Q: What surface does the antibody cover on this target, the diiron-binding domain of a bacterial rubrerythrin-type protein?
Target: MSHQRNEPLDWNTMSIEDVLLLAIEDEEQARDYYRHAAGLTGNAHTRATLLRLSEMEQGHADQLRAELQELQMQKELETGIAD
Starting antibody Fv: VH: QVQLQQSDAELVKPGASVKISCKASGYSFTKRSMHWVKQKPEQGLEWIGYILIRFNLTKYNEKFKGKATLTADKSSSTAYMQLNSLTSEDSAVYFCKMSPFHYWGQGTTLTVSS VL: DIVMTQSQKFMSTSLGNRVSVTCKASQNVRSLLAWFQQKPGQSPKTLIYSASLRKSGVPDRFTGSGSGTDFTLTINNVQSEDLAEYFCQQEYSPPYTFGGGTKLEIK

Backbone model:
Amino acid sequence: MSHQRNEPLDWNTMSIEDVLLLAIEDEEQARDYYRHAAGLTGNAHTRATLLRLSEMEQGHADQLRAELQELQMQKELETGIAD
Amino acid sequence: QVQLQQSDAELVKPGASVKISCKASGYSFTKRSMHWVKQKPEQGLEWIGYILIRFNLTKYNEKFKGKATLTADKSSSTAYMQLNSLTSEDSAVYFCKMSPFHYWGQGTTLTVSS
Amino acid sequence: DIVMTQSQKFMSTSLGNRVSVTCKASQNVRSLLAWFQQKPGQSPKTLIYSASLRKSGVPDRFTGSGSGTDFTLTINNVQSEDLAEYFCQQEYSPPYTFGGGTKLEIK
Repeated sequence: MSHQRNEPLDWNTMSIEDVLLLAIEDEEQARDYYRHAAGLTGNAHTRATLLRLSEMEQGHADQLRAELQELQMQKELETGIAD
Repeated sequence: QVQLQQSDAELVKPGASVKISCKASGYSFTKRSMHWVKQKPEQGLEWIGYILIRFNLTKYNEKFKGKATLTADKSSSTAYMQLNSLTSEDSAVYFCKMSPFHYWGQGTTLTVSS
Repeated sequence: DIVMTQSQKFMSTSLGNRVSVTCKASQNVRSLLAWFQQKPGQSPKTLIYSASLRKSGVPDRFTGSGSGTDFTLTINNVQSEDLAEYFCQQEYSPPYTFGGGTKLEIK
């Protein structure tokens, strides 16, 4: 089978970290989409709104990164001595 | 497991064009971004651009606008970078890199010589 | 463009020591900073993403810290296999620029 399978992700084999990484990617792709659209419009009010939406998506990605950081720290504590 | 396999090294004449491929094997190619990076030993790493495959949306480093064109073929899970009007300054190793899991291709060496 | 500066081009250390590689951004990049390891003839390998998140399979002796403009990769208990060049890259604002690299030697 040579084609890319555009199937749903296999939730059974994905870690919570993988899920969070994919969610971060989704947020940052939306951020980039809005940045791109902002660069194409000639309307100043539309541009300002798109840039605010872009920053909102970055904010969502930042929150997800904080969750990843906490999970990684928790795993290191559960597996014993980090040092 | 995500793997990125790039096309073979190229030796080309100045003024020609080349199309470098990066075939992804793994899950969810269409929901990922593909980045391209140029490396010269004395000039380090330069980001060329990316393609958001889901949206077919490209963004380029200004230095590479008109030089590089990024495309993807969803049916073959392959990203492409075309480099035009080649000069000796384009001789480098070129990498593809997939987000979000930060996988790198093995690199494609391009040599532009007369 | 955001300029990424790695002020130390070369560093030398001994096995078992701690070494810190620094990276400074010309503008705030939040925590959107990655660290890569590259050995001669090889592709870069991602060690750290998002300033402090370790990629799966990377030893915990590699730690990333910092936010905003000042970032540090710390290698604790340096091993012989850590002989490599280390690069930072900001991923906040295109073009996603790289630092100039820091070559680590182990004596």

A: It covers two helical stretches, roughly D18 to H36 and E55 to E76, and a loop near the N-terminus. The surface is rich in charged and polar residues, with a hydrophobic patch at L21 and L22. Numbering is sequential along each chain. Nothing here has been made or assayed: structures and binding effects alike are predictions.

Q: What comes of heavy-chain F to Y at position 101 with light-chain S to E at position 93, both in CDR3 loops?

A: Predicted affinity is higher, and both changes carry forward. The contacts don't explain why. F101 lies against target D18, L21 and L22, and S93 grazes R35, yet neither replacement holds a steady contact. Light-chain Y92 also loses its backbone hydrogen bond to R35.

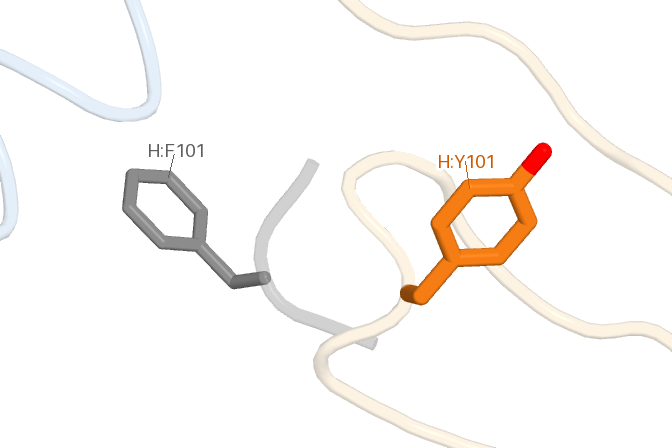
Heavy-chain F to Y at position 101, with the old binder overlaid on the new pose and no target residue near enough to draw; close-ups show old side chains gray, new ones orange and target residues blue. These views use one predicted model apiece and draw its polar contacts as dashes; some don't hold up in repeat predictions, and the text doesn't count them.

Q: And heavy-chain S to Y at position 28, in CDR-H1?

A: Predicted binding is about the same, so serine stays. It skims target E7 and L9, while tyrosine rests on L9 for no evident gain.

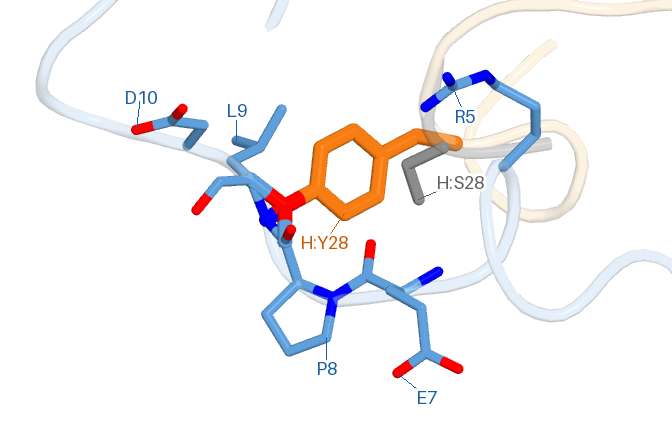
Heavy-chain S to Y at position 28, beside target E7, P8 and L9.

Q: What about light-chain Y to F at framework position 49 with S to E at position 50, in CDR-L2?

A: The pair is predicted to impair binding and is dropped. Phenylalanine keeps tyrosine's contact with target L21 but loses L68. Glutamate turns serine's hydrogen bond to R65 into a salt bridge, but neighboring binder residues lose contacts with Q69 and Q72, which may outweigh it.

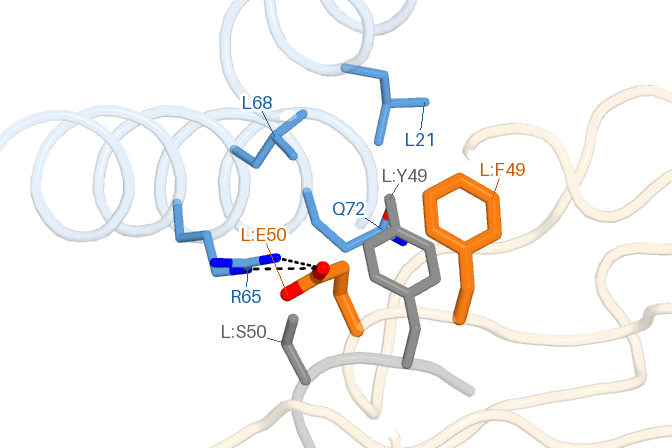
Light-chain Y to F at position 49 and S to E at position 50, with target L21, R65, L68 and Q72.

Q: Suppose heavy-chain T to H at position 30 and R to S at position 54 join light-chain S to N at position 50?

A: This mutant is predicted to bind far worse, with no reliable placement on the target. In the best design so far, T30 bonds through its backbone to target N6, heavy-chain R54 brushes Q29, and S50 hydrogen-bonds to R65. The blame cannot be divided.

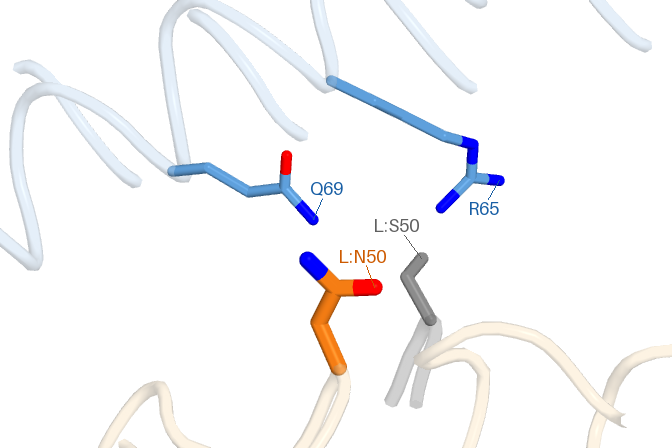
Light-chain S to N at position 50, near target R65 and Q69.

Q: How does heavy-chain F to Q at position 29 fare with light-chain L to K at position 53?

A: It is computed to be strongly unfavorable, and the pose is uncertain. F29 hardly reaches target N6, whereas L53, in CDR-L2, nestles against L68, Q69 and Q72. A charge may suit that spot poorly, though neither change is isolated.

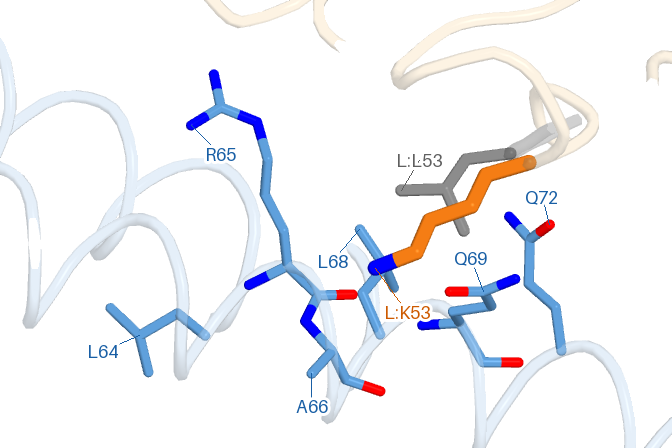
Light-chain L to K at position 53, overlaid on the earlier pose, with target R65, L68, Q69 and Q72.

Q: What does heavy-chain L to A at position 57, in CDR-H2, do?

A: Predicted affinity is much lower, and no dependable pose emerges. Leucine covers target Y33 and H36, and alanine is probably too short to reach those rings.

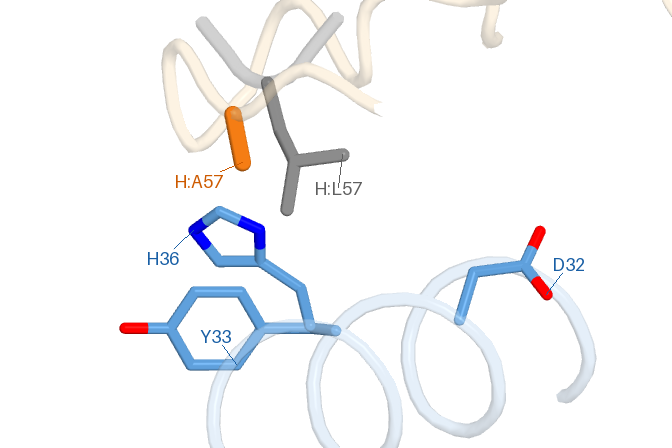
Heavy-chain L to A at position 57, with target D32, Y33 and H36.

Q: And heavy-chain F to N at position 29?

A: Predicted affinity hardly moves, and phenylalanine stays. A glancing contact with target N6 gives way to equally faint ones with R5 and L9. This tolerance of an amide casts more suspicion on the lysine in the earlier pair.

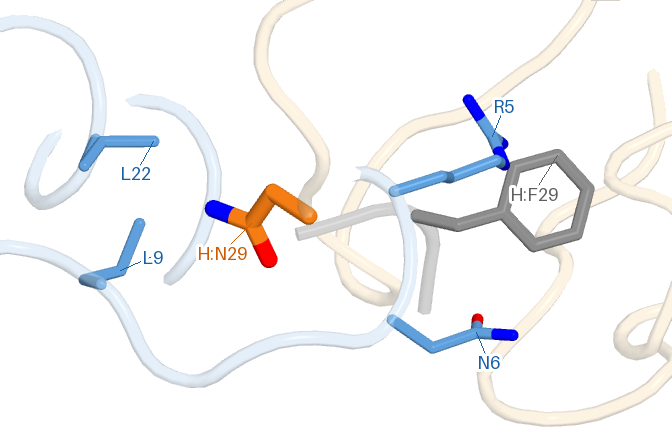
Heavy-chain F to N at position 29, among target R5, N6, L9 and L22.

Q: What follows from heavy-chain S to A at position 33, in CDR-H1?

A: The change is computed to be roughly neutral and is not kept. Serine hydrogen-bonds to target E25 through side chain and backbone, while alanine only skirts E25 and Q29. Those bonds may gain little over bonds to water.

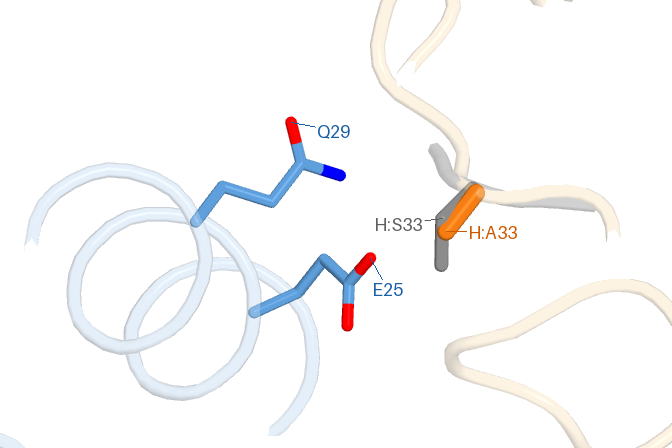
Heavy-chain S to A at position 33, with target E25 and Q29.

Q: What about heavy-chain T to Y at position 30?

A: It is predicted to bind about equally well, so threonine remains. Both residues lie against target N6 and bond to it through the backbone, which needs no particular side chain.

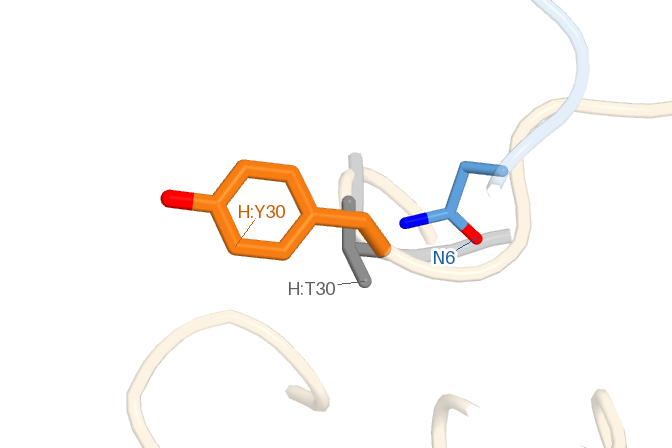
Heavy-chain T to Y at position 30, beside target N6.

Q: And heavy-chain L to F at position 52, in CDR-H2?

A: That is predicted to destabilize the complex severely, leaving the pose in doubt. Leucine sits against target Q29, where a rigid, larger ring may not fit.

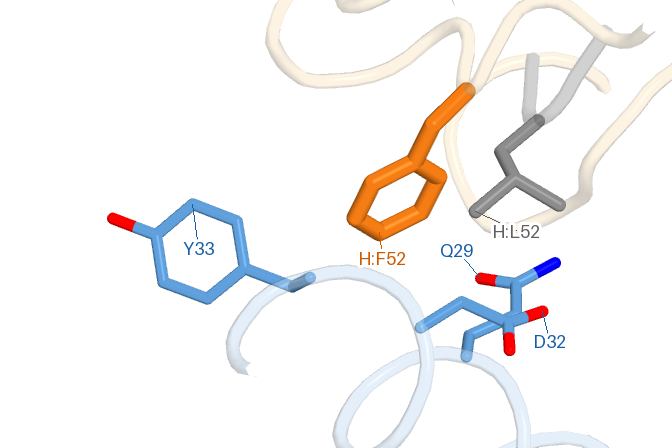
Heavy-chain L to F at position 52, with target Q29, D32 and Y33.

Q: How about heavy-chain G to N at position 26 with L to R at position 57?

A: The mutant is predicted to bind much worse and has no trustworthy pose. G26 scarcely meets target E7, while L57 covers Y33 and H36. Given the alanine result, losing leucine is the likelier cause, though unproven.

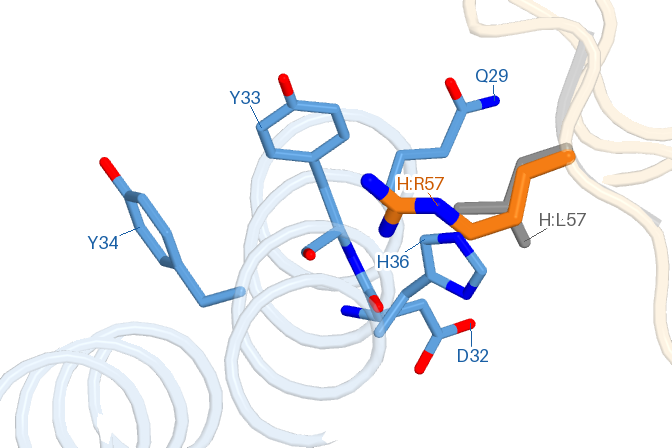
Heavy-chain L to R at position 57, overlaid on the earlier pose, with target D32, Y33 and H36.

Q: What happens with light-chain L to N at position 53?

A: Predicted affinity is lower, and the placement is unreliable. Asparagine is near leucine in size but polar, suggesting that the contact with target L68, Q69 and Q72 needs a nonpolar surface.

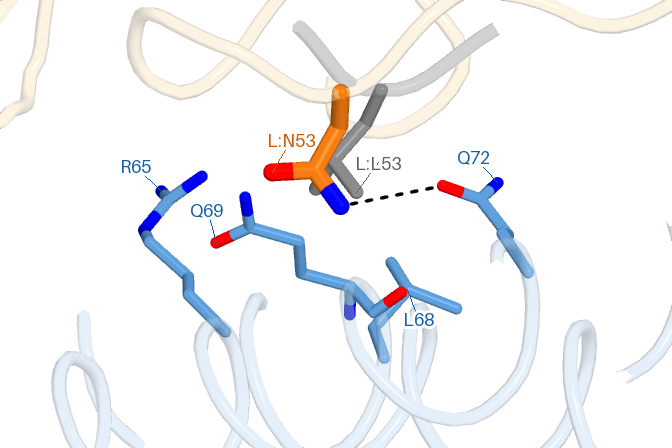
Light-chain L to N at position 53, with target L68, Q69 and Q72.

Q: And heavy-chain T to S at position 30?

A: This is predicted to improve binding, and the mutant becomes the best design so far. Serine only grazes target N6, giving up threonine's packing and backbone hydrogen bond, so the contacts leave the gain unexplained.

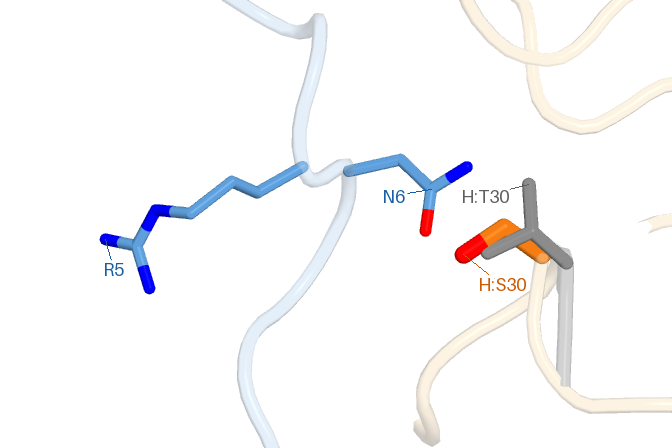
Heavy-chain T to S at position 30, near target R5 and N6.

Q: What of light-chain R to Y at position 30, in CDR-L1, with L to F at position 53?

A: Together they are predicted to impair binding greatly, with no credible pose. R30 lightly touches target Q58 and D62, and L53 lies on L68, Q69 and Q72. Losing a positive charge near an acid or crowding the helix could each contribute.

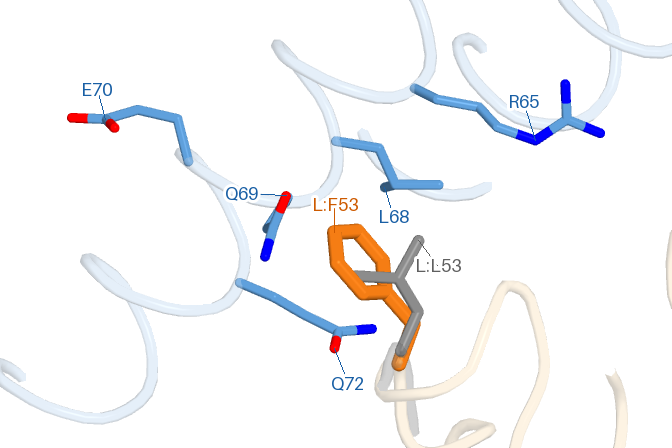
Light-chain L to F at position 53, overlaid on the earlier pose, with target L68, Q69 and Q72.

Q: How do heavy-chain S to L at position 33 and Y to F at position 101 fare with light-chain S to A at position 50?

A: They are computed to be highly unfavorable, and the pose is unresolved. Three hydroxyls go at once: S33 bonds to target E25, S50 to R65, and Y101, as now modelled, to the backbone of D18. Since alanine is tolerated at position 33, leucine's bulk is one suspect.

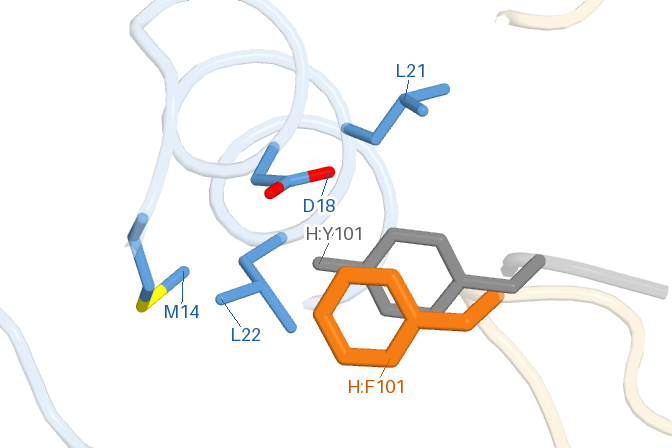
Heavy-chain Y to F at position 101, overlaid on the earlier pose, with target D18, L21 and L22.

Q: And light-chain L to N at position 32, in CDR-L1?

A: It is predicted to stabilize the complex and is kept. Leucine simply leans on target R65, whereas asparagine hydrogen-bonds to E28, Q58 and R65. An amide both donates and accepts, which likely suits this polar cluster. Light-chain R30 now packs against Q58 and Y92 bonds to R35 and E55, though Y49 loses L68.

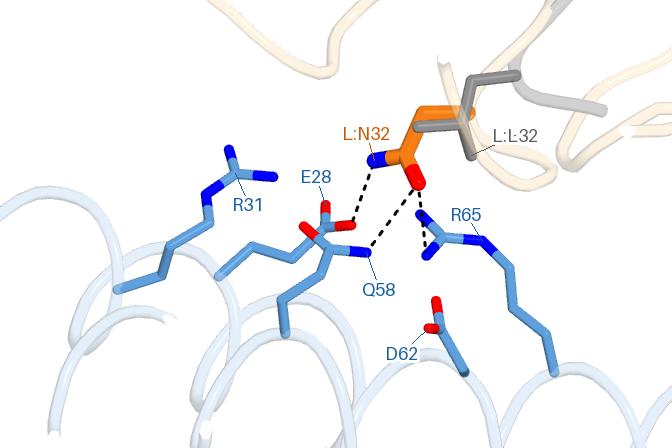
Light-chain L to N at position 32, among target E28, Q58 and R65.

Q: What about heavy-chain Y to F at position 101, with light-chain L to I at position 53 and P to T at position 94?

A: This mutant is predicted to bind better, and all three changes stay, with none separately credited. Phenylalanine trades tyrosine's hydrogen bond to target D18 for packing across D18, L21 and L22. Isoleucine keeps leucine's partners, and threonine loses proline's faint touch on R35. Elsewhere, heavy-chain F55 gains Q29, P100 gains L22, and light-chain E91 forms a backbone bond to R31, while Y92 loses E55.

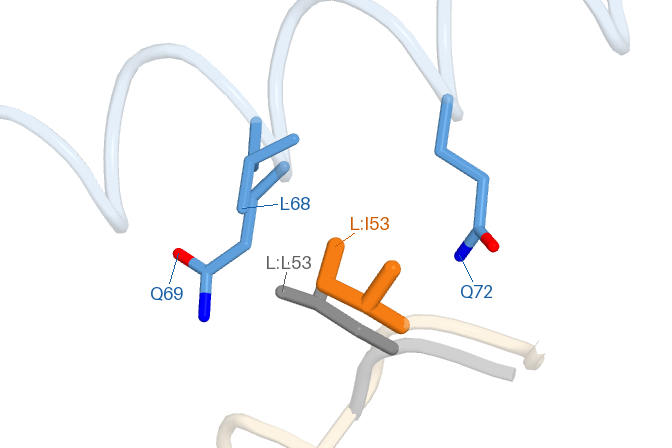
Light-chain L to I at position 53, with target L68, Q69 and Q72.

Q: Which design is best overall?

A: That last mutant, predicted to bind far better than the start, with a moderately confident interface. It carries heavy-chain S30 and light-chain N32, I53, E93 and T94, with heavy-chain F101 restored.
Final design: VH: QVQLQQSDAELVKPGASVKISCKASGYSFSKRSMHWVKQKPEQGLEWIGYILIRFNLTKYNEKFKGKATLTADKSSSTAYMQLNSLTSEDSAVYFCKMSPFHYWGQGTTLTVSS VL: DIVMTQSQKFMSTSLGNRVSVTCKASQNVRSNLAWFQQKPGQSPKTLIYSASIRKSGVPDRFTGSGSGTDFTLTINNVQSEDLAEYFCQQEYETPYTFGGGTKLEIK

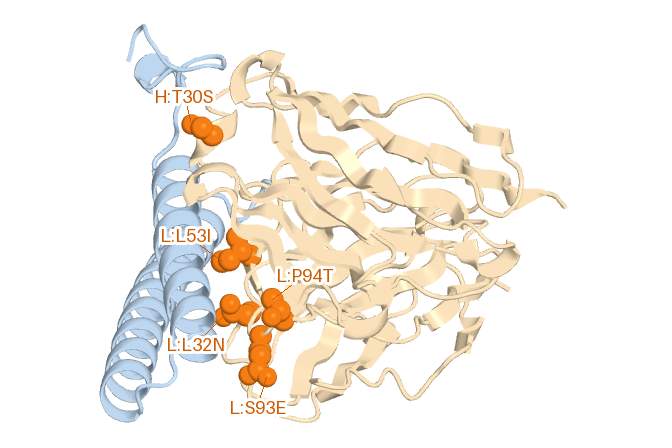
The final complex, target pale blue and binder pale orange, with side chains that differ from the start as orange spheres.

Q: What does this target want from a binder?

A: The predictions favor medium aliphatic side chains on the helices: heavy-chain L52 at target Q29, heavy-chain L57 on Y33 and H36, and leucine or isoleucine at light-chain position 53 by L68. Heavy-chain P100 and an aromatic at position 101 cover the L21 and L22 patch. Around target R65, they favor small hydrogen-bonding residues, light-chain N32 and S50, while light-chain R30 and R54 pair with nearby acids. Heavy-chain positions 28 to 30 are more forgiving, with serine preferred at 30.

They disfavor shrinking heavy-chain L57, putting a ring at heavy-chain position 52, and making light-chain position 53 polar. Replacing light-chain S50 also looks risky, though it is only ever changed alongside other residues.